# Editing a minibinder against a Sphaerospermopsis protein

The target was a plasmid stabilization system protein from Sphaerospermopsis.

Target sequence: MNIAWTPKSLRSFKRLIRKYPNLRPLIEQTLLQLAEDPFYPSLRTHKLKGELANVWSCSIDYNYRILFEFVENTEDQQEAILLLNLGTHDEVY

Starting binder sequence: MSEDEKEIIDDLIDVILFLYPSSKGISIKIDADDDEKRVYSKDNVIIPFSDNILIIPISDNEYFVVDLKEKDDRNIFFIKFKKQ

Co-folded model of the target and the binder:
């Protein structure tokens, strides 16, 4: 499954790895696992309140999360994961 | 190209360079004086920005295709690695 980005998630990724450079390998591993199977148990994926936004959350580790939604790429009709935000629990809510 | 679009493309290029090791050592710049839809990569490579597609060449036969779409009033970037 492909990973897609918004301007916000691009900036959040850059900010997070600049502020916490030791997180970079964890984020990379989490993105790879998310692309392979978004419901892999260690991700602890769950849907957030506000069902109209269709937003899901997964864990990078205890303190850091990725917010995302499922989207369809109209070019090839393949499902993709749209990253909405990355950061600490307090930053993403 | 607007200043906001240039900043978003800079962020996109930085993410690609961070996440894709085969892009190591590639420096990509946007020409700020160019009114055309152009994006730049290491040295003299000009990346066409047409309609909703941006192509970022890495080597002679490797490139990234970035598909820009709008959904729910948001810009969305689909990034695919291609090898010919």
């Amino acid at each position: 499954m492909n990973i897609a980005w918004t301007p916000k998630s691009l900036r959040s990724f850059k900010r997070l790895i600049r502020k916490y450079p030791n997180l970079r390998p964890l984020i990379e591993q989490t993105l790879l696992q998310l692309a392979e199977d978004p419901f892999y148990p260690s991700l602890r994926t769950h849907k957030l309140k506000g069902e109209l936004a269709n937003v899901w959350s997964c864990s990078i580790d205890y303190n850091y999360r990725i917010l995302f939604e499922f989207v369809e790429n109209t070019e090839d009709q393949q499902e993709a994961i749209l990253l909405l935000n990355l950061g600490t629990h307090d930053e993403v809510y | 190209m607007s200043e906001d679009e240039k900043e978003i493309i800079d962020d996109l290029i930085d993410v690609i360079l961070f996440l894709y090791p085969s892009s190591k050592g590639i420096s990509i710049k946007i020409d700020a004086d160019d009114d055309e839809k152009r994006v730049y990569s290491k040295d003299n490579v000009i990346i066409p920005f047409s309609d909703n597609i941006l192509i970022i060449p890495i080597s002679d036969n490797e490139y990234f295709v970035v598909d820009l779409k709008e959904k729910d009033d948001r810009n969305i970037f689909f990034i695919k690695f291609k090898k010919q």

Every structure was computed, and every effect came from comparing predicted interfaces, not from measurement.

## Round 1

Editing binder lysine 69 to glutamine and lysine 71 to arginine gave a design that outperformed the starting template in silico. The lysines had rested against target Glu75 and Val71. Gln69 instead hydrogen-bonded to target Asn73 and Thr74, and Arg71 to the backbone of target Glu72. These polar matches probably helped, although neither edit was tested alone. Both entered the template.

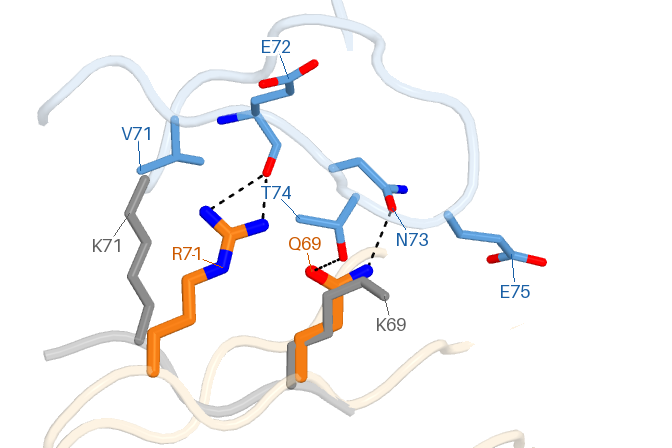
Lysine 69 to glutamine and lysine 71 to arginine, with old side chains gray, new ones orange, and target Val71 through Glu75 blue. Each close-up shows one of several predicted models, with close polar atoms joined by dashes; the text goes by what most predictions agree on, which may be fewer bonds.

## Round 2

With glutamine 69 to glutamate and phenylalanine 78 to glutamine, the binder was predicted to bind far worse. No reliable complex emerged. In the template, Phe78 covered target Ala4, Val71, Asn73 and Ala80, a largely nonpolar patch that may suit glutamine poorly. Glutamate also lacks the donor group of binder Gln69.

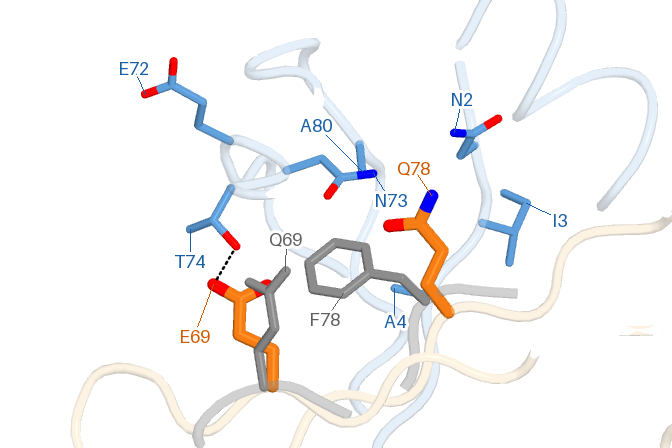
Phenylalanine 78 to glutamine and glutamine 69 to glutamate, near target Ala4, Asn73, Thr74 and Ala80.

## Round 3

Aspartate 11 to tryptophan came with phenylalanine 18 to glutamine, and the pair underperformed badly in silico. The binder's placement became uncertain. Asp11 had formed a salt bridge with target Lys14, and Phe18 had lain against target Phe13, so losing either the charge pair or the hydrophobic contact could have been responsible.

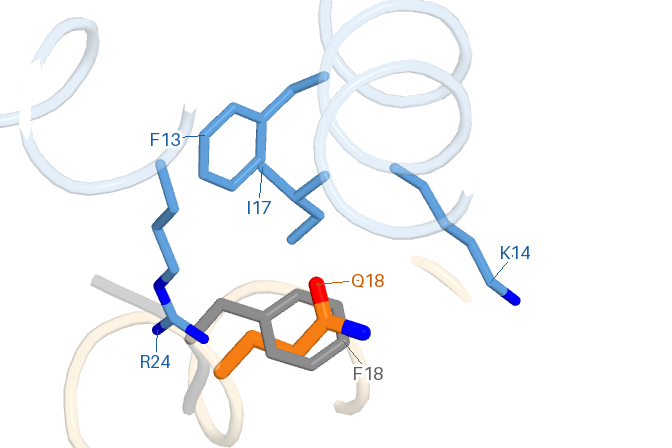
Phenylalanine 18 to glutamine, beside target Phe13, Lys14, Ile17 and Arg24.

## Round 4

The edits were phenylalanine 18 to isoleucine, aspartate 67 to glutamine and arginine 74 to glutamate. This design was predicted to bind better and became the template.

Ile18 kept the contact with target Phe13 and the backbone hydrogen bond to target Arg24, and now also leaned on that arginine. Asp67 had sat near the like charge of target Glu75, whereas neutral Gln67 lay against it and hydrogen-bonded to target Asn73, plausibly relieving repulsion. Position 74 traded a salt bridge with target Glu69 for contact with target Pro7. Elsewhere, binder Asn52 gained a hydrogen bond to target Glu75. No single edit could be credited.

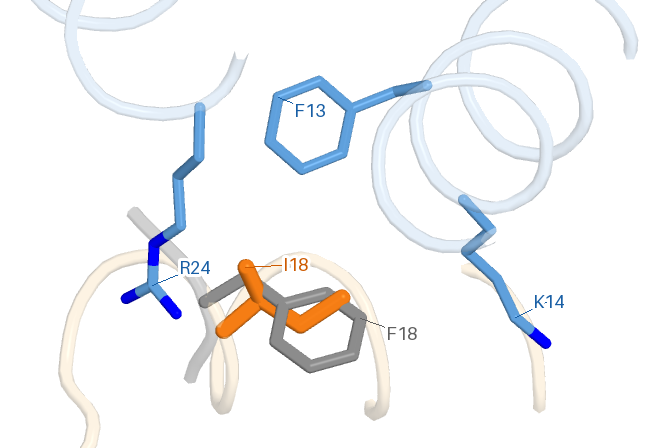
Phenylalanine 18 to isoleucine, beside target Phe13, Lys14 and Arg24.

## Round 5

A variant combining aspartate 14 to proline, leucine 19 to phenylalanine and asparagine 52 to tryptophan greatly underperformed in silico. The binder shifted, losing the salt bridge from position 14 to target Lys14 and the hydrogen bond from position 52 to target Glu75. Position 19 left target Trp5, Phe13 and Glu28 for Leu32. Proline, lacking a backbone amide hydrogen, may have disturbed the binder's helix.

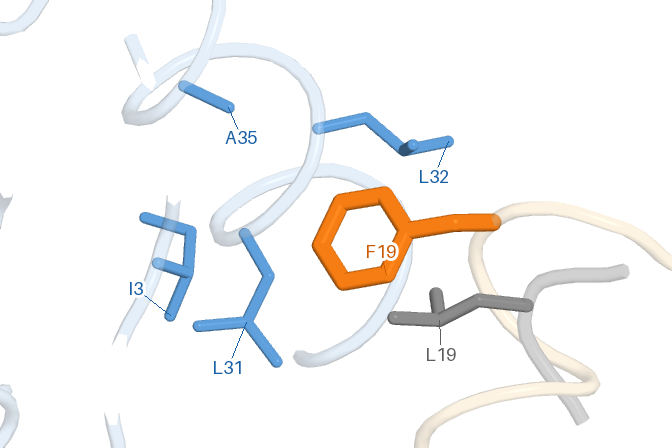
Leucine 19 to phenylalanine near target Ile3, Leu31, Leu32 and Ala35, with the old binder laid onto the new pose.

## Round 6

Proline 21 to glutamate, together with isoleucine 76 to leucine, outperformed the template in silico. Pro21 had made no lasting contact, but Glu21 formed a salt bridge with target Arg24, and neighboring binder Ser22 gained a hydrogen bond to target Glu28. Leu76 touched target Leu82 as isoleucine had. The new polar contacts offered a likely explanation, though leucine may also have fitted better. Both edits were carried forward.

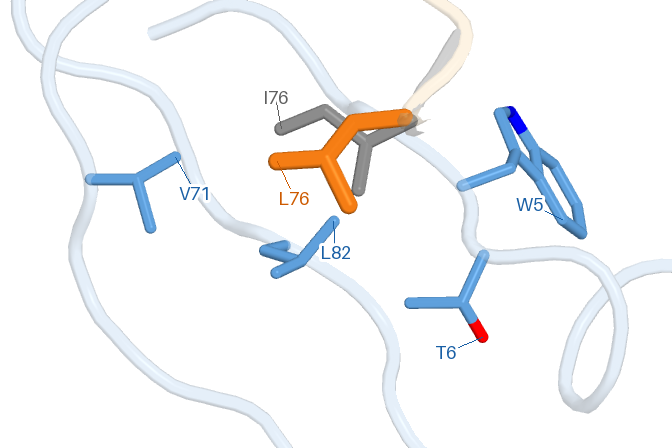
Isoleucine 76 to leucine, with target Trp5, Thr6, Val71 and Leu82.

## Round 7

After alanine 32 to lysine, phenylalanine 77 to leucine and lysine 80 to proline, predicted binding was far worse. Phe77 had nestled against target Trp5, Pro7 and Leu10. Leu77 kept the backbone hydrogen bond and packing with Trp5 but missed the other two. Position 32 stayed out of contact, while Pro80 lost lysine's marginal contacts and may have distorted its strand.

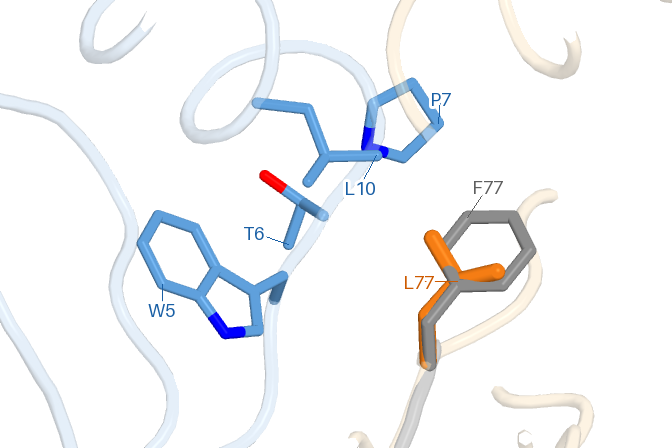
Phenylalanine 77 to leucine, against target Trp5, Thr6, Pro7 and Leu10.

## Round 8

Next came aspartate 14 to phenylalanine, asparagine 52 to phenylalanine and phenylalanine 77 to lysine, which underperformed severely in silico. The binder could not be placed with confidence. The edits removed polar partners of target Lys14 and Glu75 and put a charge where a ring had met target Trp5, Pro7 and Leu10, all plausible costs.

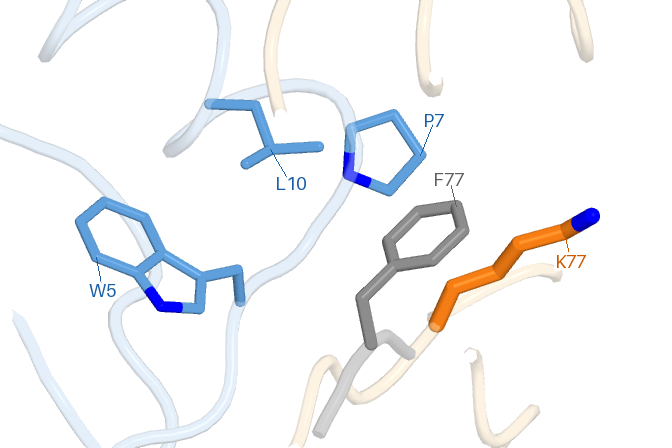
Phenylalanine 77 to lysine, laid onto the template's pose beside target Trp5, Pro7 and Leu10.

## Round 9

A binder carrying arginine 71 to tyrosine and phenylalanine 77 to valine was predicted to bind much worse. Its position was too uncertain to read new contacts. Tyrosine could not replace the salt bridge that Arg71 by now made with target Glu69, and valine was probably too short to cover the surface under binder Phe77.

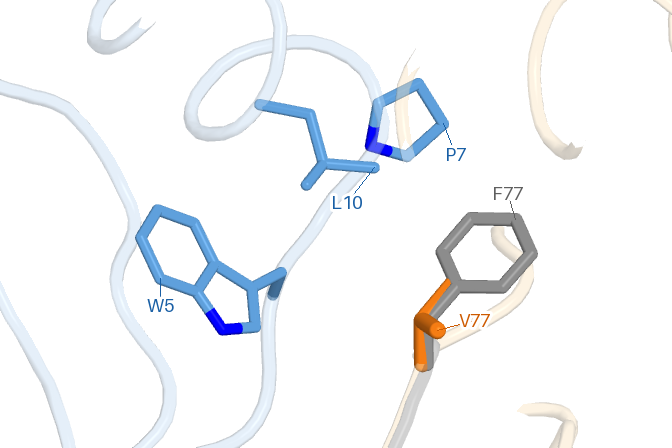
Phenylalanine 77 to valine, near target Trp5, Pro7 and Leu10.

## Round 10

Arginine 71 to tyrosine returned with phenylalanine 77 to glutamate and isoleucine 79 to leucine, and the set underperformed by a wide margin in silico. Again there was no trustworthy arrangement. Phe77 and Ile79 had both touched target Trp5. Burying a carboxylate there would probably be costly, on top of losing the salt bridge to target Glu69.

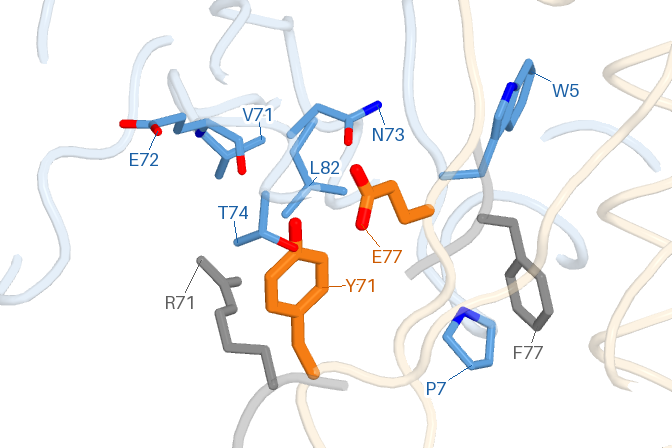
Phenylalanine 77 to glutamate and arginine 71 to tyrosine, laid onto the template's pose near target Trp5, Pro7, Val71 and Leu82.

## Round 11

Aspartate 31 to tyrosine and lysine 80 to arginine left predicted binding about the same, and the template was retained. Asp31 had only grazed target Arg18, and Tyr31 found no steady partner. Position 80 swapped faint contacts with target Asn2 and Asp76 for one with Asn73. Both sites seemed peripheral.

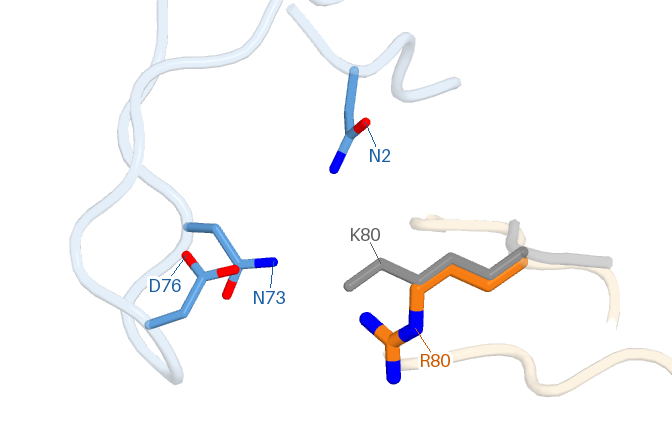
Lysine 80 to arginine, near target Asn2, Asn73 and Asp76.

## Round 12

This round joined arginine 71 to asparagine, glutamate 74 to leucine and phenylalanine 77 to isoleucine, and the result was predicted to bind far worse. The short, neutral Asn71 lost the salt bridge to target Glu69, and position 74 moved from target Pro7 to Leu82. Ile77 held target Trp5 and Pro7 but not Leu10, suggesting insufficient reach.

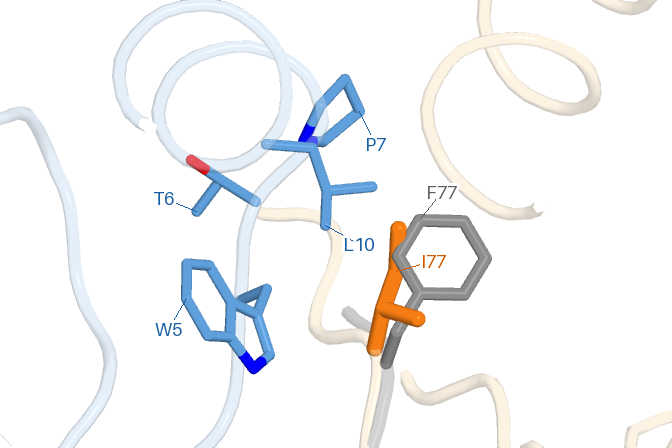
Phenylalanine 77 to isoleucine, against target Trp5, Thr6, Pro7 and Leu10.

## Round 13

With isoleucine 55 to valine and phenylalanine 77 to leucine, the design strongly underperformed in silico. Leu77 reached target Trp5 and Leu10 but lost Pro7, and hydrogen bonds to target Glu28 and Glu75 disappeared elsewhere. Neither residue at position 55 engaged the target, which pointed toward the missing ring, though valine could have affected the binder's fold.

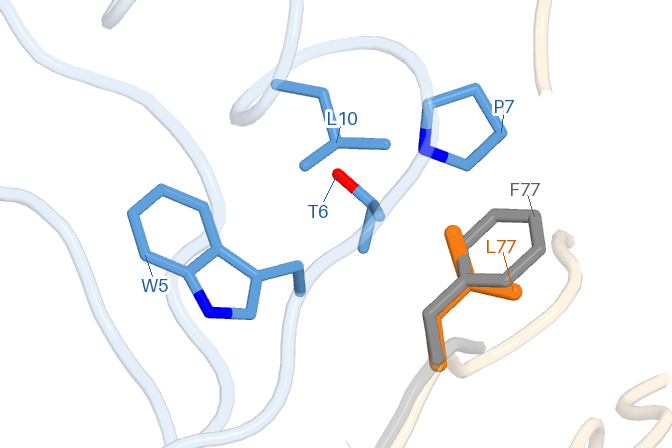
Phenylalanine 77 to leucine, with target Trp5, Thr6, Pro7 and Leu10.

## Round 14

Pairing serine 22 to aspartate with phenylalanine 77 to leucine produced a design predicted to bind worse. Leu77 again missed target Pro7. Asp22 replaced a hydrogen bond to target Glu28 with a close approach of like charges, but gained a salt bridge to target Arg24. That bridge might explain why the loss was milder than in earlier Leu77 variants.

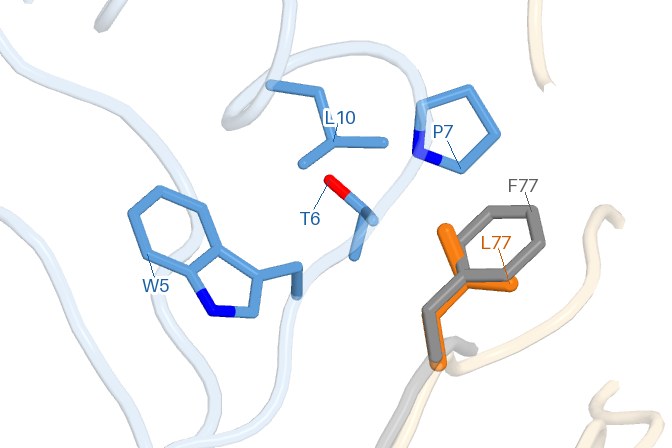
Phenylalanine 77 to leucine, beside target Trp5, Thr6, Pro7 and Leu10.

## Round 15

Isoleucine 8 to tyrosine, aspartate 31 to glutamine and arginine 71 to tryptophan together underperformed heavily in silico. Tyr8 merely brushed target Pro7, where Ile8 had packed, and Gln31 had no stable contact. Trp71 spread across target Glu69, Val71, Leu82 and Leu84 but gave up the salt bridge. Its broader contact apparently could not offset the losses.

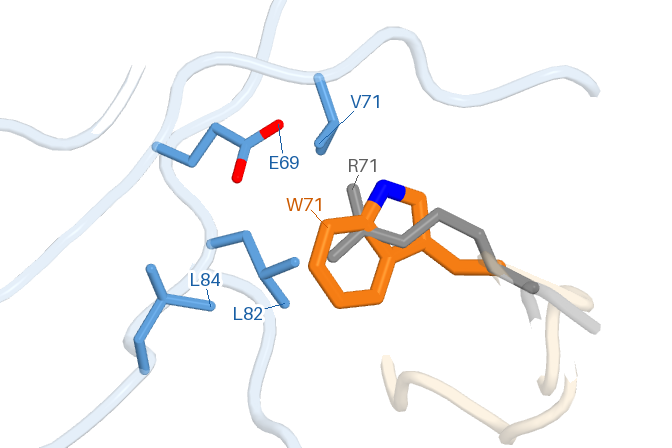
Arginine 71 to tryptophan, against target Glu69, Val71, Leu82 and Leu84.

## Round 16

Aspartate 11 to glutamate and phenylalanine 77 to methionine made predicted binding far worse. The contacts did not readily explain this. Glu11 preserved the salt bridge to target Lys14, and Met77 retained all of phenylalanine's partners, although binder Val15 lost touch with target Trp5. A flexible chain may simply substitute poorly for a rigid ring.

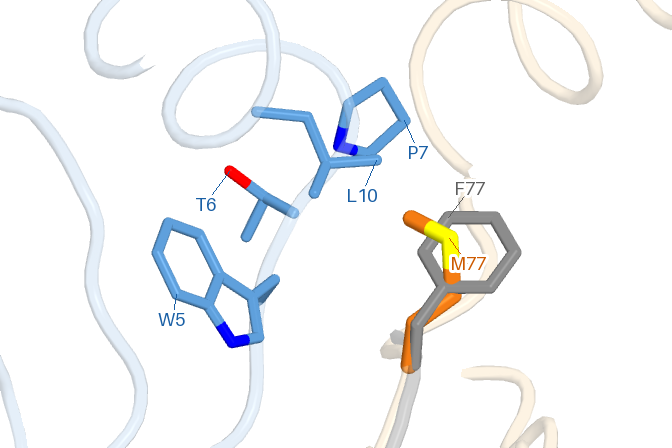
Phenylalanine 77 to methionine, against target Trp5, Thr6, Pro7 and Leu10.

## Round 17

The combination of aspartate 11 to methionine, phenylalanine 77 to leucine and phenylalanine 78 to methionine underperformed drastically in silico. It yielded no dependable complex. Removing a charged partner of target Lys14, along with the rings that had covered target Ala4 and Trp5, presumably weakened the grip of both helix and strand.

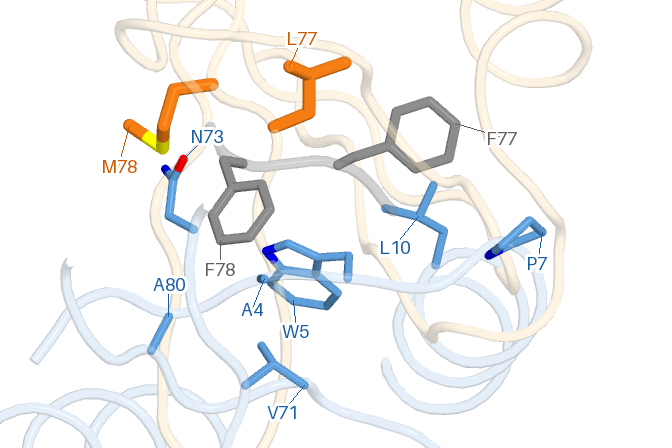
Phenylalanine 77 to leucine and phenylalanine 78 to methionine, laid onto the template's pose near target Ala4, Trp5, Pro7, Leu10 and Ala80.

## Round 18

Given aspartate 14 to alanine and phenylalanine 78 to leucine, the binder was predicted to bind much worse. Ala14 still touched target Lys14 but could not pair with its charge. Leu78 kept target Ala4 and gained Asn2 while losing Asn73 and Ala80, and binder Gln69 lost a hydrogen bond to target Thr74. Either edit may have been responsible.

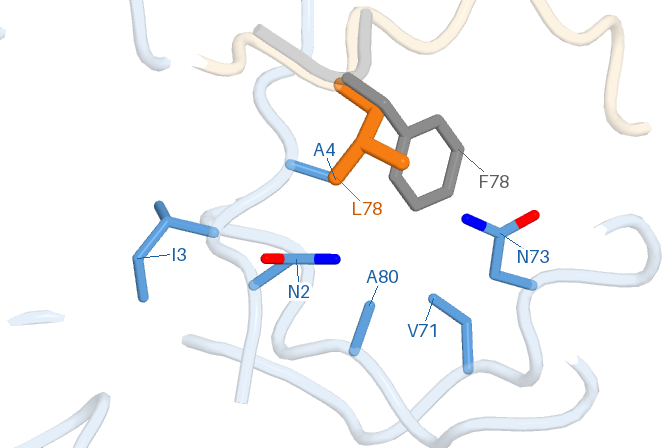
Phenylalanine 78 to leucine, near target Asn2, Ala4, Asn73 and Ala80.

## What this target wants from a binder

The best design was the round 6 template, which carried the edits of rounds 1, 4 and 6. It was predicted to bind far better than the start, with a confidently modelled interface.

Final binder sequence: MSEDEKEIIDDLIDVILILYESSKGISIKIDADDDEKRVYSKDNVIIPFSDNILIIPISDNEYFVVQLQERDDENLFFIKFKKQ

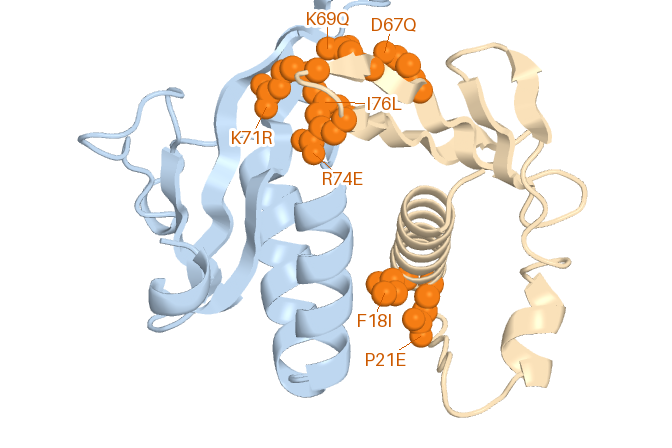
The final complex, with the target pale blue, the binder pale orange and side chains that differ from the start as orange spheres.

The predictions favored a hydrophobic center built from a binder strand and helix. On the strand, Phe77 made a backbone hydrogen bond to target Trp5 and covered Trp5, Pro7 and Leu10, while Phe78 covered target Ala4, Asn73 and Ala80. Binder Leu76 and Ile79 flanked these rings. On the helix, aliphatic Ile8, Leu12, Val15 and Ile18 followed the target's surface from Pro7 to Ile17.

Around that center, the favored side chains complemented the target's polarity: acids at binder positions 11 and 14 for target Lys14, glutamate at 21 for target Arg24, and arginine at 71 for target Glu69. Neutral hydrogen bonders suited other acidic spots, with binder Ser22 facing target Glu28, and binder Asn52, Gln67 and Gln69 facing target Glu72 through Glu75.

The predictions argued against replacing binder Phe77 or Phe78, even with other hydrophobic residues, against removing those final salt bridges, and against introducing proline into the contacting helix or strand. Because edits always came in groups, these preferences remained inferences, best supported at position 77, where every variant that lost the ring underperformed in silico.